# Editing a minibinder against an Smr domain-containing protein

The target was an Smr domain-containing protein from the Bacteroidota/Chlorobiota group.

Target sequence: MPYPRLEDDGTTVVLDLHGASVADALALARATLREAARRGRTYVRFIHGGSARRDAYRPGTIRQALHAWLDGRTAEAPIADAWRADGYLLLALTLPSHTDPTPIRLRDVQP

Starting binder: VTQKEKKEAYKKVQRMNMKMIGKGPDSPEAEQLIKEAKELIEAVRKSKFGKDFKDPELKKILDDIENAKSEKEQYNLLRKAHSRLLKLIAKQ

Predicted structure:
Amino acid sequence: MPYPRLEDDGTTVVLDLHGASVADALALARATLREAARRGRTYVRFIHGGSARRDAYRPGTIRQALHAWLDGRTAEAPIADAWRADGYLLLALTLPSHTDPTPIRLRDVQP
Amino acid sequence: VTQKEKKEAYKKVQRMNMKMIGKGPDSPEAEQLIKEAKELIEAVRKSKFGKDFKDPELKKILDDIENAKSEKEQYNLLRKAHSRLLKLIAKQ
Repeated sequence: MPYPRLEDDGTTVVLDLHGASVADALALARATLREAARRGRTYVRFIHGGSARRDAYRPGTIRQALHAWLDGRTAEAPIADAWRADGYLLLALTLPSHTDPTPIRLRDVQP
Repeated sequence: VTQKEKKEAYKKVQRMNMKMIGKGPDSPEAEQLIKEAKELIEAVRKSKFGKDFKDPELKKILDDIENAKSEKEQYNLLRKAHSRLLKLIAKQ
């Protein structure tokens, strides 16, 4: 069941992944990144919870899975930069070739 | 403007804005980031992208920065200015 919330203001896509399984969260994050790139967004933020201050790199967390995905360079859209904050991952996308102003909705990135 | 120049300008503005998003207006770095953000805007204004500063939305944001009454307001308006500038650079 999706808890995830997705907001898209035309510049930044925010995906809140609380409550998703790790596998579902990763699949949803990858689809959201692809759609954000396709529609010419500048940033994507994945809210995942989990404080880095407690236990760095705890196995089986959404945070750990997202970081591993990013570190493995298996991202499917051009990422220009990344900011790993407490509770979220912020990605900057490379220069878009065009922009689609239609807001991304959660159903656009779900199976 | 060459594609290389466009990509380089976009990257610089995006990186500056990303730092501001990440740190936030309440961070100890906020005052320094405001200074750097203002310096970058001026550098872009003097560059081949100076004509983008004729954009009415960007002009409005820059006027609001000049009239801002708090450091937090300036910080947030500078982020908005950089975001608008990214869209203008992308159109070049």

All structures and binding effects described here were predicted by computation, and none was measured.

## Design 1

The binder edit p.Gly22Ile greatly enhanced predicted binding. Glycine, in helix 1, had only grazed target Trp83 and Tyr88, whereas isoleucine packed against Trp83, which binder Met18 and Lys23 no longer contacted. Binder Ser83 and Leu86, in helix 5, also reached the target. Covering the indole ring with a hydrophobic side chain probably helped, as might replacing a flexible glycine in a helix. This design became the parent, the best so far and the basis for further edits.

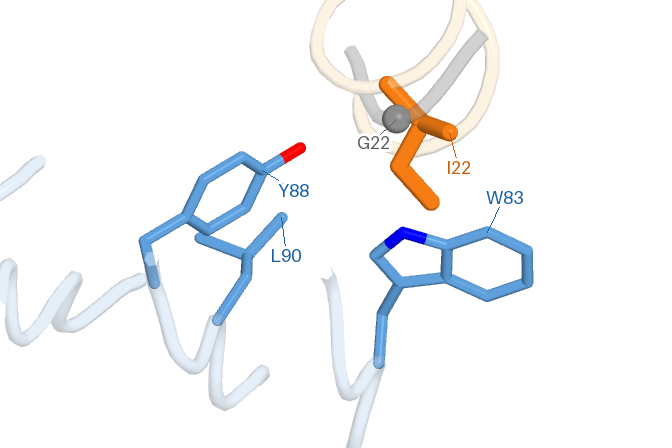
The p.Gly22Ile site with target Trp83, Tyr88 and Leu90, showing the old side chain in gray, the new in orange and target residues in blue. Each close-up shows one of several predicted models, with close polar atoms joined by dashes; the text goes by what most predictions agree on, which may be fewer bonds.

## Design 2

Under p.Tyr10Phe, p.Ile22Gly and p.Lys87Ile together, predicted binding was severely impaired. In the parent, Tyr10 had hydrogen-bonded to target Thr42, Ile22 had covered target Trp83, and Lys87 had rested on target Gly10. The variant could not be placed reliably on the target. Removing Ile22 was a natural suspect, but the edits were not separated, and all were discarded.

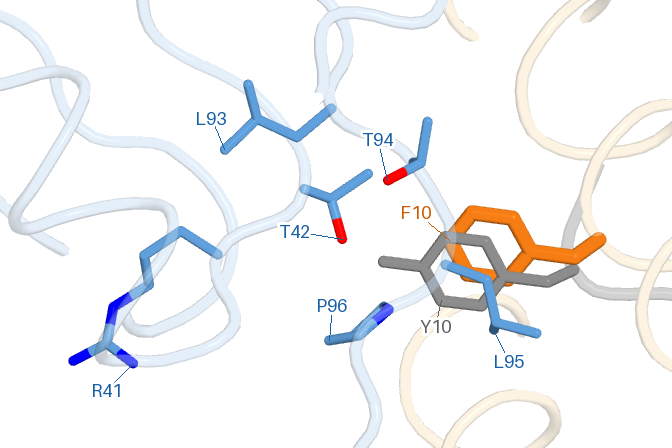
The p.Tyr10Phe site with target Thr42, Leu95 and Pro96.

## Design 3

As a result of p.Ile21Met, predicted affinity rose. Isoleucine in helix 1 had contacted only target Tyr43; methionine reached target Leu90 too, and binder Leu86 gained contact with Tyr43. The longer, unbranched chain apparently fitted this hydrophobic patch better. The design became the parent.

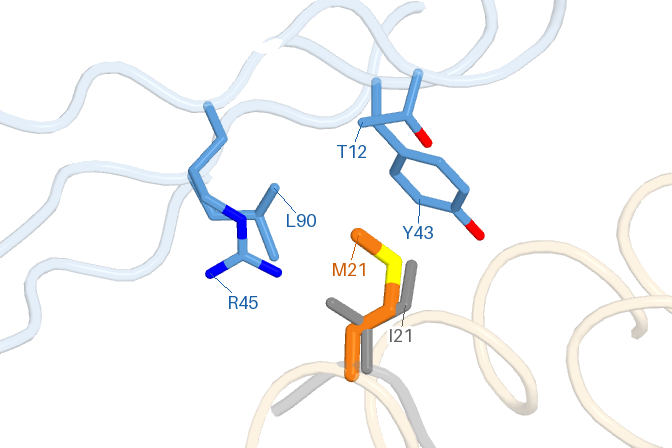
The p.Ile21Met site with target Tyr43 and Leu90.

## Design 4

The edit p.Gln3Lys was worth a look because it did not move predicted binding. Glutamine, near the start of helix 1, had brushed target Leu95, and lysine made no lasting contact. The position seemed peripheral, and the parent was retained.

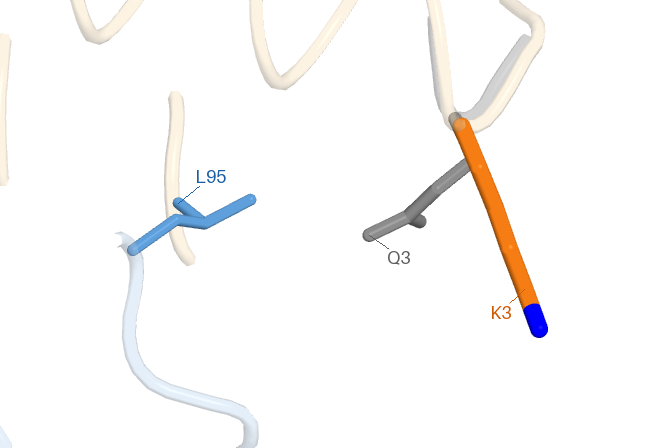
The p.Gln3Lys site with target Leu95.

## Design 5

In predicted binding, the p.Tyr10Phe variant was essentially unchanged. Losing the hydroxyl removed the hydrogen bond to target Thr42, but the ring still lay against target Thr42, Leu95 and Pro96. Packing thus appeared to matter more than the bond. The parent kept Tyr10.

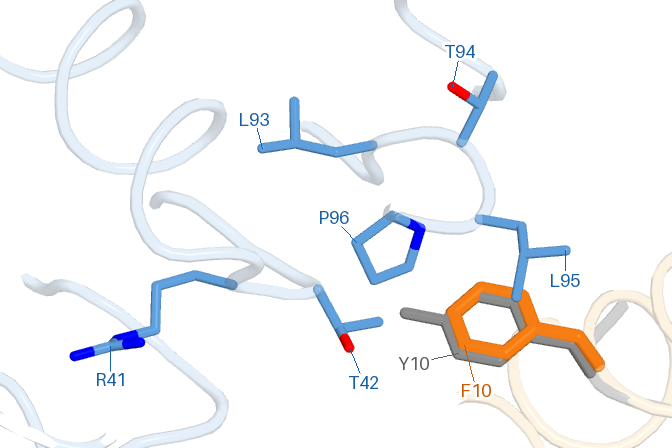
The p.Tyr10Phe site with target Thr42, Leu95 and Pro96.

## Design 6

Put simply, p.Ala90Gln left the binder predicted to stick much as before. Alanine in helix 5 had touched target Pro96; glutamine added target Leu95 and a hydrogen bond to target Thr99. Ordering and desolvating a flexible polar chain may have offset these contacts. The edit was not kept.

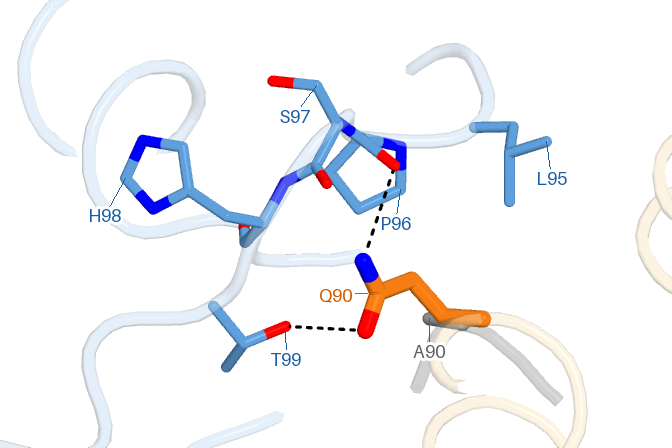
The p.Ala90Gln site with target Leu95, Pro96 and Thr99.

## Design 7

Here p.Asn17Tyr was examined, and it sharply diminished predicted binding. Asparagine in helix 1 had scarcely met target Tyr43, while the new ring packed against it. Among other shifts, binder Tyr10 lost its packing on target Thr42, and binder Ser83 exchanged packing on target Thr11 for a hydrogen bond. The ring may have pushed the binder out of its preferred position. The parent stood.

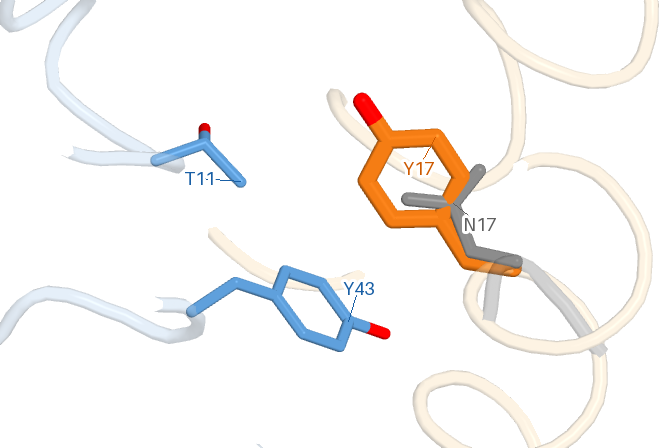
The p.Asn17Tyr site with target Thr11 and Tyr43.

## Design 8

Under p.Lys87Ile, predicted binding was preserved. Lysine in helix 5 had rested on target Gly10, whereas the shorter isoleucine only skimmed target Gly10 and Thr11. Neither the charge nor that contact seemed important, and the parent was unchanged.

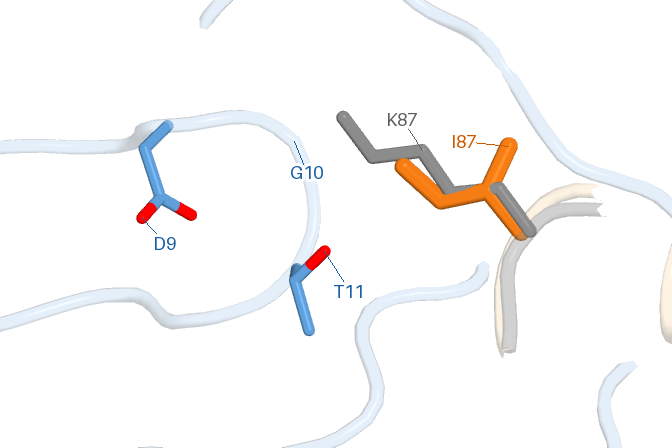
The p.Lys87Ile site with target Gly10 and Thr11.

## Design 9

As a result of p.Met18Phe, p.Lys87Ile and p.Lys91Asp, predicted affinity increased. Phe18, in helix 1, kept methionine's contacts with target Tyr43, Asp81, Ala82, Leu90 and Ala92 and added Trp83, as might suit a broad ring on a largely hydrophobic strand surface. In helix 5, Ile87 packed against target Thr99 rather than Gly10. Asp91 hydrogen-bonded to the side chain and backbone of Thr99, where lysine had made no stable contact.

Since p.Lys87Ile alone had been neutral, the gain probably involved the other edits or the combination. All three entered the new parent.

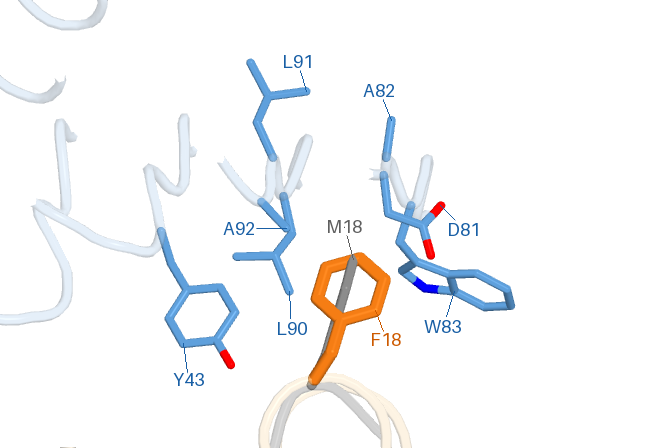
The p.Met18Phe site with target Tyr43, Trp83, Leu90 and Ala92.

## Design 10

The combination of p.Lys7Leu, p.Gln14Lys and p.Ser83Pro merited attention because it severely impaired predicted binding. Lys7 had contacted target Leu95, Gln14 had hydrogen-bonded to the backbone of target Leu93, and Ser83 had met target Thr11. No dependable bound arrangement emerged for the variant. Proline could have distorted helix 5, or lysine could have buried a charge, but neither cause was isolated. The edits were dropped.

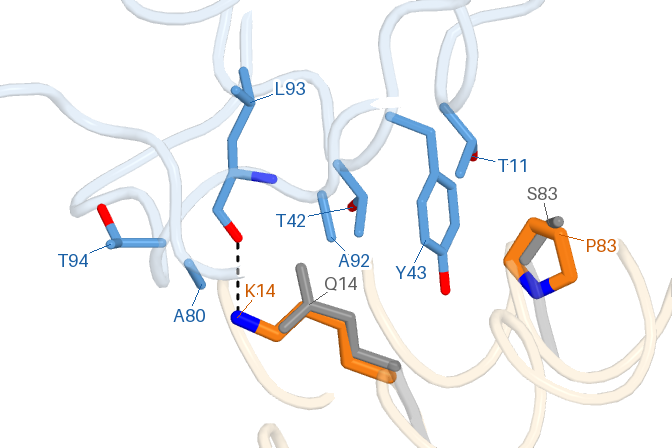
The p.Gln14Lys and p.Ser83Pro sites with target Thr11, Tyr43 and Leu93.

## Design 11

Made on the current parent, the p.Tyr10Phe variant was again about the same in predicted binding. The hydrogen bond to target Thr42 disappeared while the ring's packing survived, supporting the view that the hydroxyl was dispensable. Tyr10 remained.

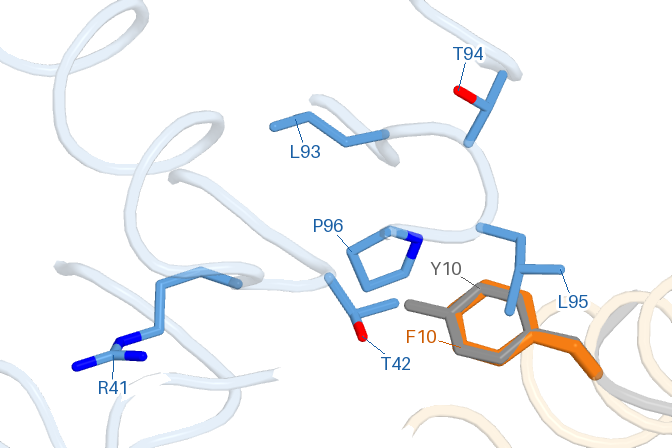
The p.Tyr10Phe site with target Thr42, Leu95 and Pro96.

## Design 12

In short, p.Asn17Val made the binder stick less tightly in the prediction. Like tyrosine before it, valine pressed on target Tyr43, and binder Tyr10 lost its packing on target Thr42. Because valine is small, bulk alone was an unlikely explanation; closer packing here may have disturbed the neighboring fit. Asn17 was retained.

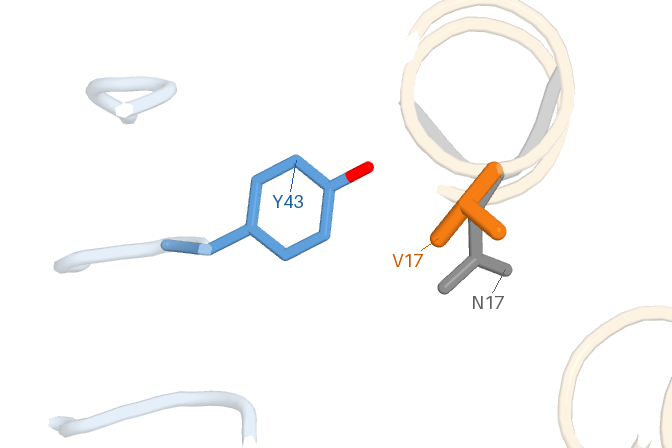
The p.Asn17Val site with target Tyr43.

## Design 13

Next p.Ala90Val was examined, and predicted binding was unaffected. Valine kept alanine's contact with target Pro96 and added His98 and Thr99, but binder Asp91 lost all its contacts with Thr99. The changes may have cancelled, or this target loop may have contributed little. The parent kept Ala90.

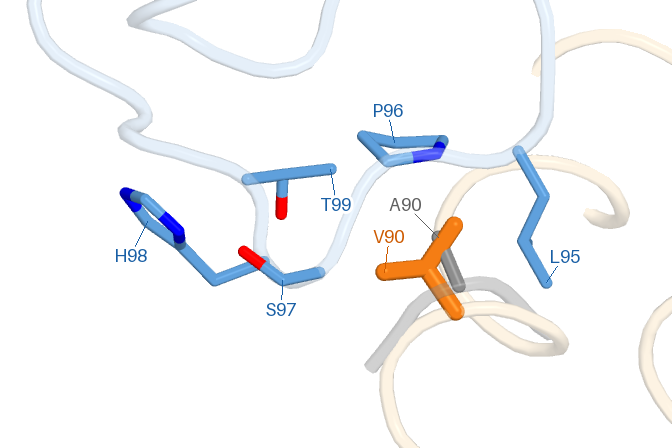
The p.Ala90Val site with target Pro96, His98 and Thr99.

## Design 14

Under p.Ile22Tyr, predicted binding was maintained. Tyrosine lay against target Trp83 as isoleucine had, suggesting that covering the indole mattered more than whether the cover was aliphatic or aromatic. Ile22 stayed.

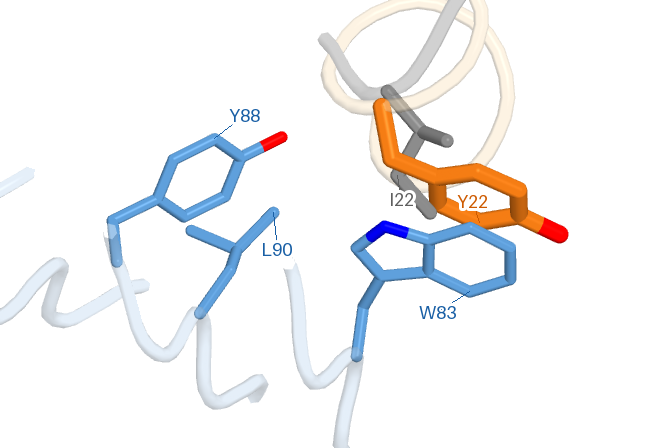
The p.Ile22Tyr site with target Trp83.

## Design 15

As a result of p.Tyr10Trp, p.Ile22Phe and p.Ile87Val, much predicted affinity was lost. Trp10 added contact with target Thr94 but lacked the hydrogen bond to Thr42. Phe22 still covered target Trp83, while Val87 largely withdrew from target Thr99. Binder Gln14 lost target Ala92, and binder Ser83 and Asp91 each lost a hydrogen bond. The larger ring at position 10 may have displaced the binder, although no edit was tested alone. None was kept.

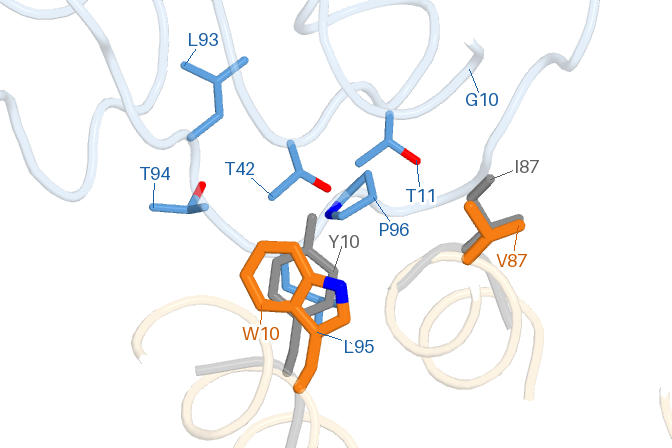
The p.Tyr10Trp and p.Ile87Val sites with target Thr11, Thr42, Thr94 and Pro96.

## Design 16

The edit p.Ser83Gly was of interest because it left predicted binding level. Packing on target Thr11 vanished, but the hydrogen bond to it persisted, being made by the binder's backbone. The serine side chain seemed to add little. The parent was retained.

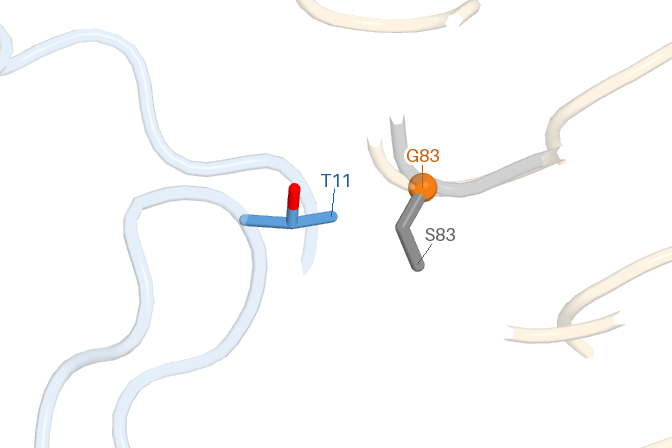
The p.Ser83Gly site with target Thr11.

## Design 17

With p.Tyr10Phe, p.Phe18Met and p.Met21Ile, the variant was greatly impaired in predicted binding. Phe10 lost both the bond to target Thr42 and the packing on it, Met18 did not reach target Trp83, and Ile21 did not reach target Leu90. Binder Ser83 also lost its backbone bond to target Thr11. As p.Tyr10Phe alone had been neutral, thinner coverage of the strand surface was a likely cause, though the edits may have compounded one another. The parent stood.

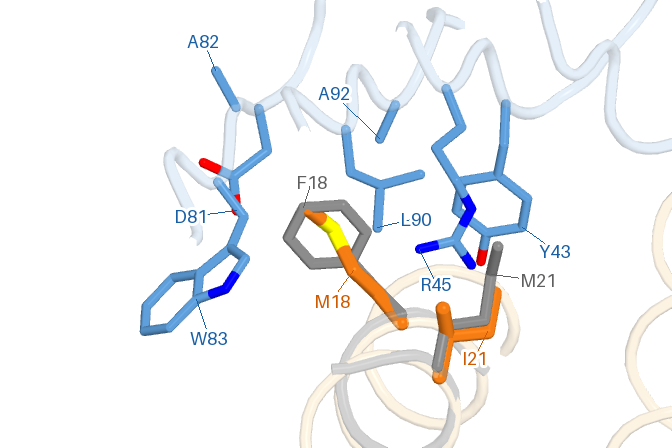
The p.Phe18Met and p.Met21Ile sites with target Tyr43, Trp83 and Leu90.

## Design 18

Put simply, with p.Gln14Asn the binder was predicted to hold on much as before. The shorter amide, in helix 1, gave up packing on target Thr42 and Ala92, but kept the bond to the backbone of target Leu93 and added a side-chain bond to target Tyr43. Either amide apparently satisfied this site, and the edit was not adopted.

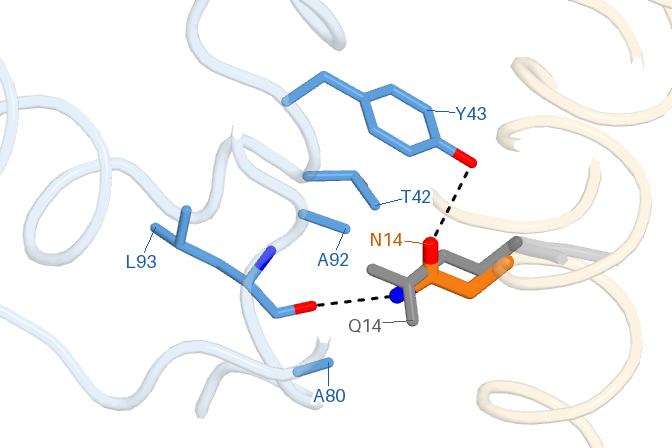
The p.Gln14Asn site with target Thr42, Tyr43, Ala92 and Leu93.

## The final design

Design 9 was the best overall, carrying p.Met18Phe, p.Ile21Met, p.Gly22Ile, p.Lys87Ile and p.Lys91Asp. Its interface was modelled with confidence, and its predicted binding far exceeded that of the starting binder.

Final binder: VTQKEKKEAYKKVQRMNFKMMIKGPDSPEAEQLIKEAKELIEAVRKSKFGKDFKDPELKKILDDIENAKSEKEQYNLLRKAHSRLLILIADQ

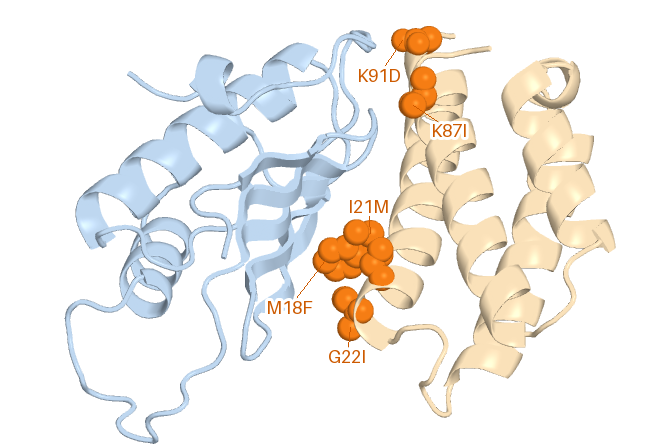
The final complex, with the target in pale blue, the binder in pale orange and side chains differing from the start as orange spheres.

## What the predictions favored

Above all, the predictions favored hydrophobic coverage of target Tyr43, Trp83, Leu90 and Ala92 by binder helix 1. Position 22 suited isoleucine or tyrosine far better than glycine, and position 21 preferred methionine to isoleucine. Phenylalanine at 18 appeared helpful, although it was never tested alone. Binder position 14 accepted either amide for bonding to the target backbone, and position 10 accepted tyrosine or phenylalanine against target Leu95 and Pro96.

Helix 5 was more permissive: single edits at binder positions 83, 87 and 90 changed little, even when they added contacts. Binder Asn17 was best left alone, since both replacements packed more closely on target Tyr43 yet weakened predicted binding. Tryptophan at 10, lysine at 14 and proline at 83 warranted caution, but each appeared only among other edits, so its own cost remained uncertain.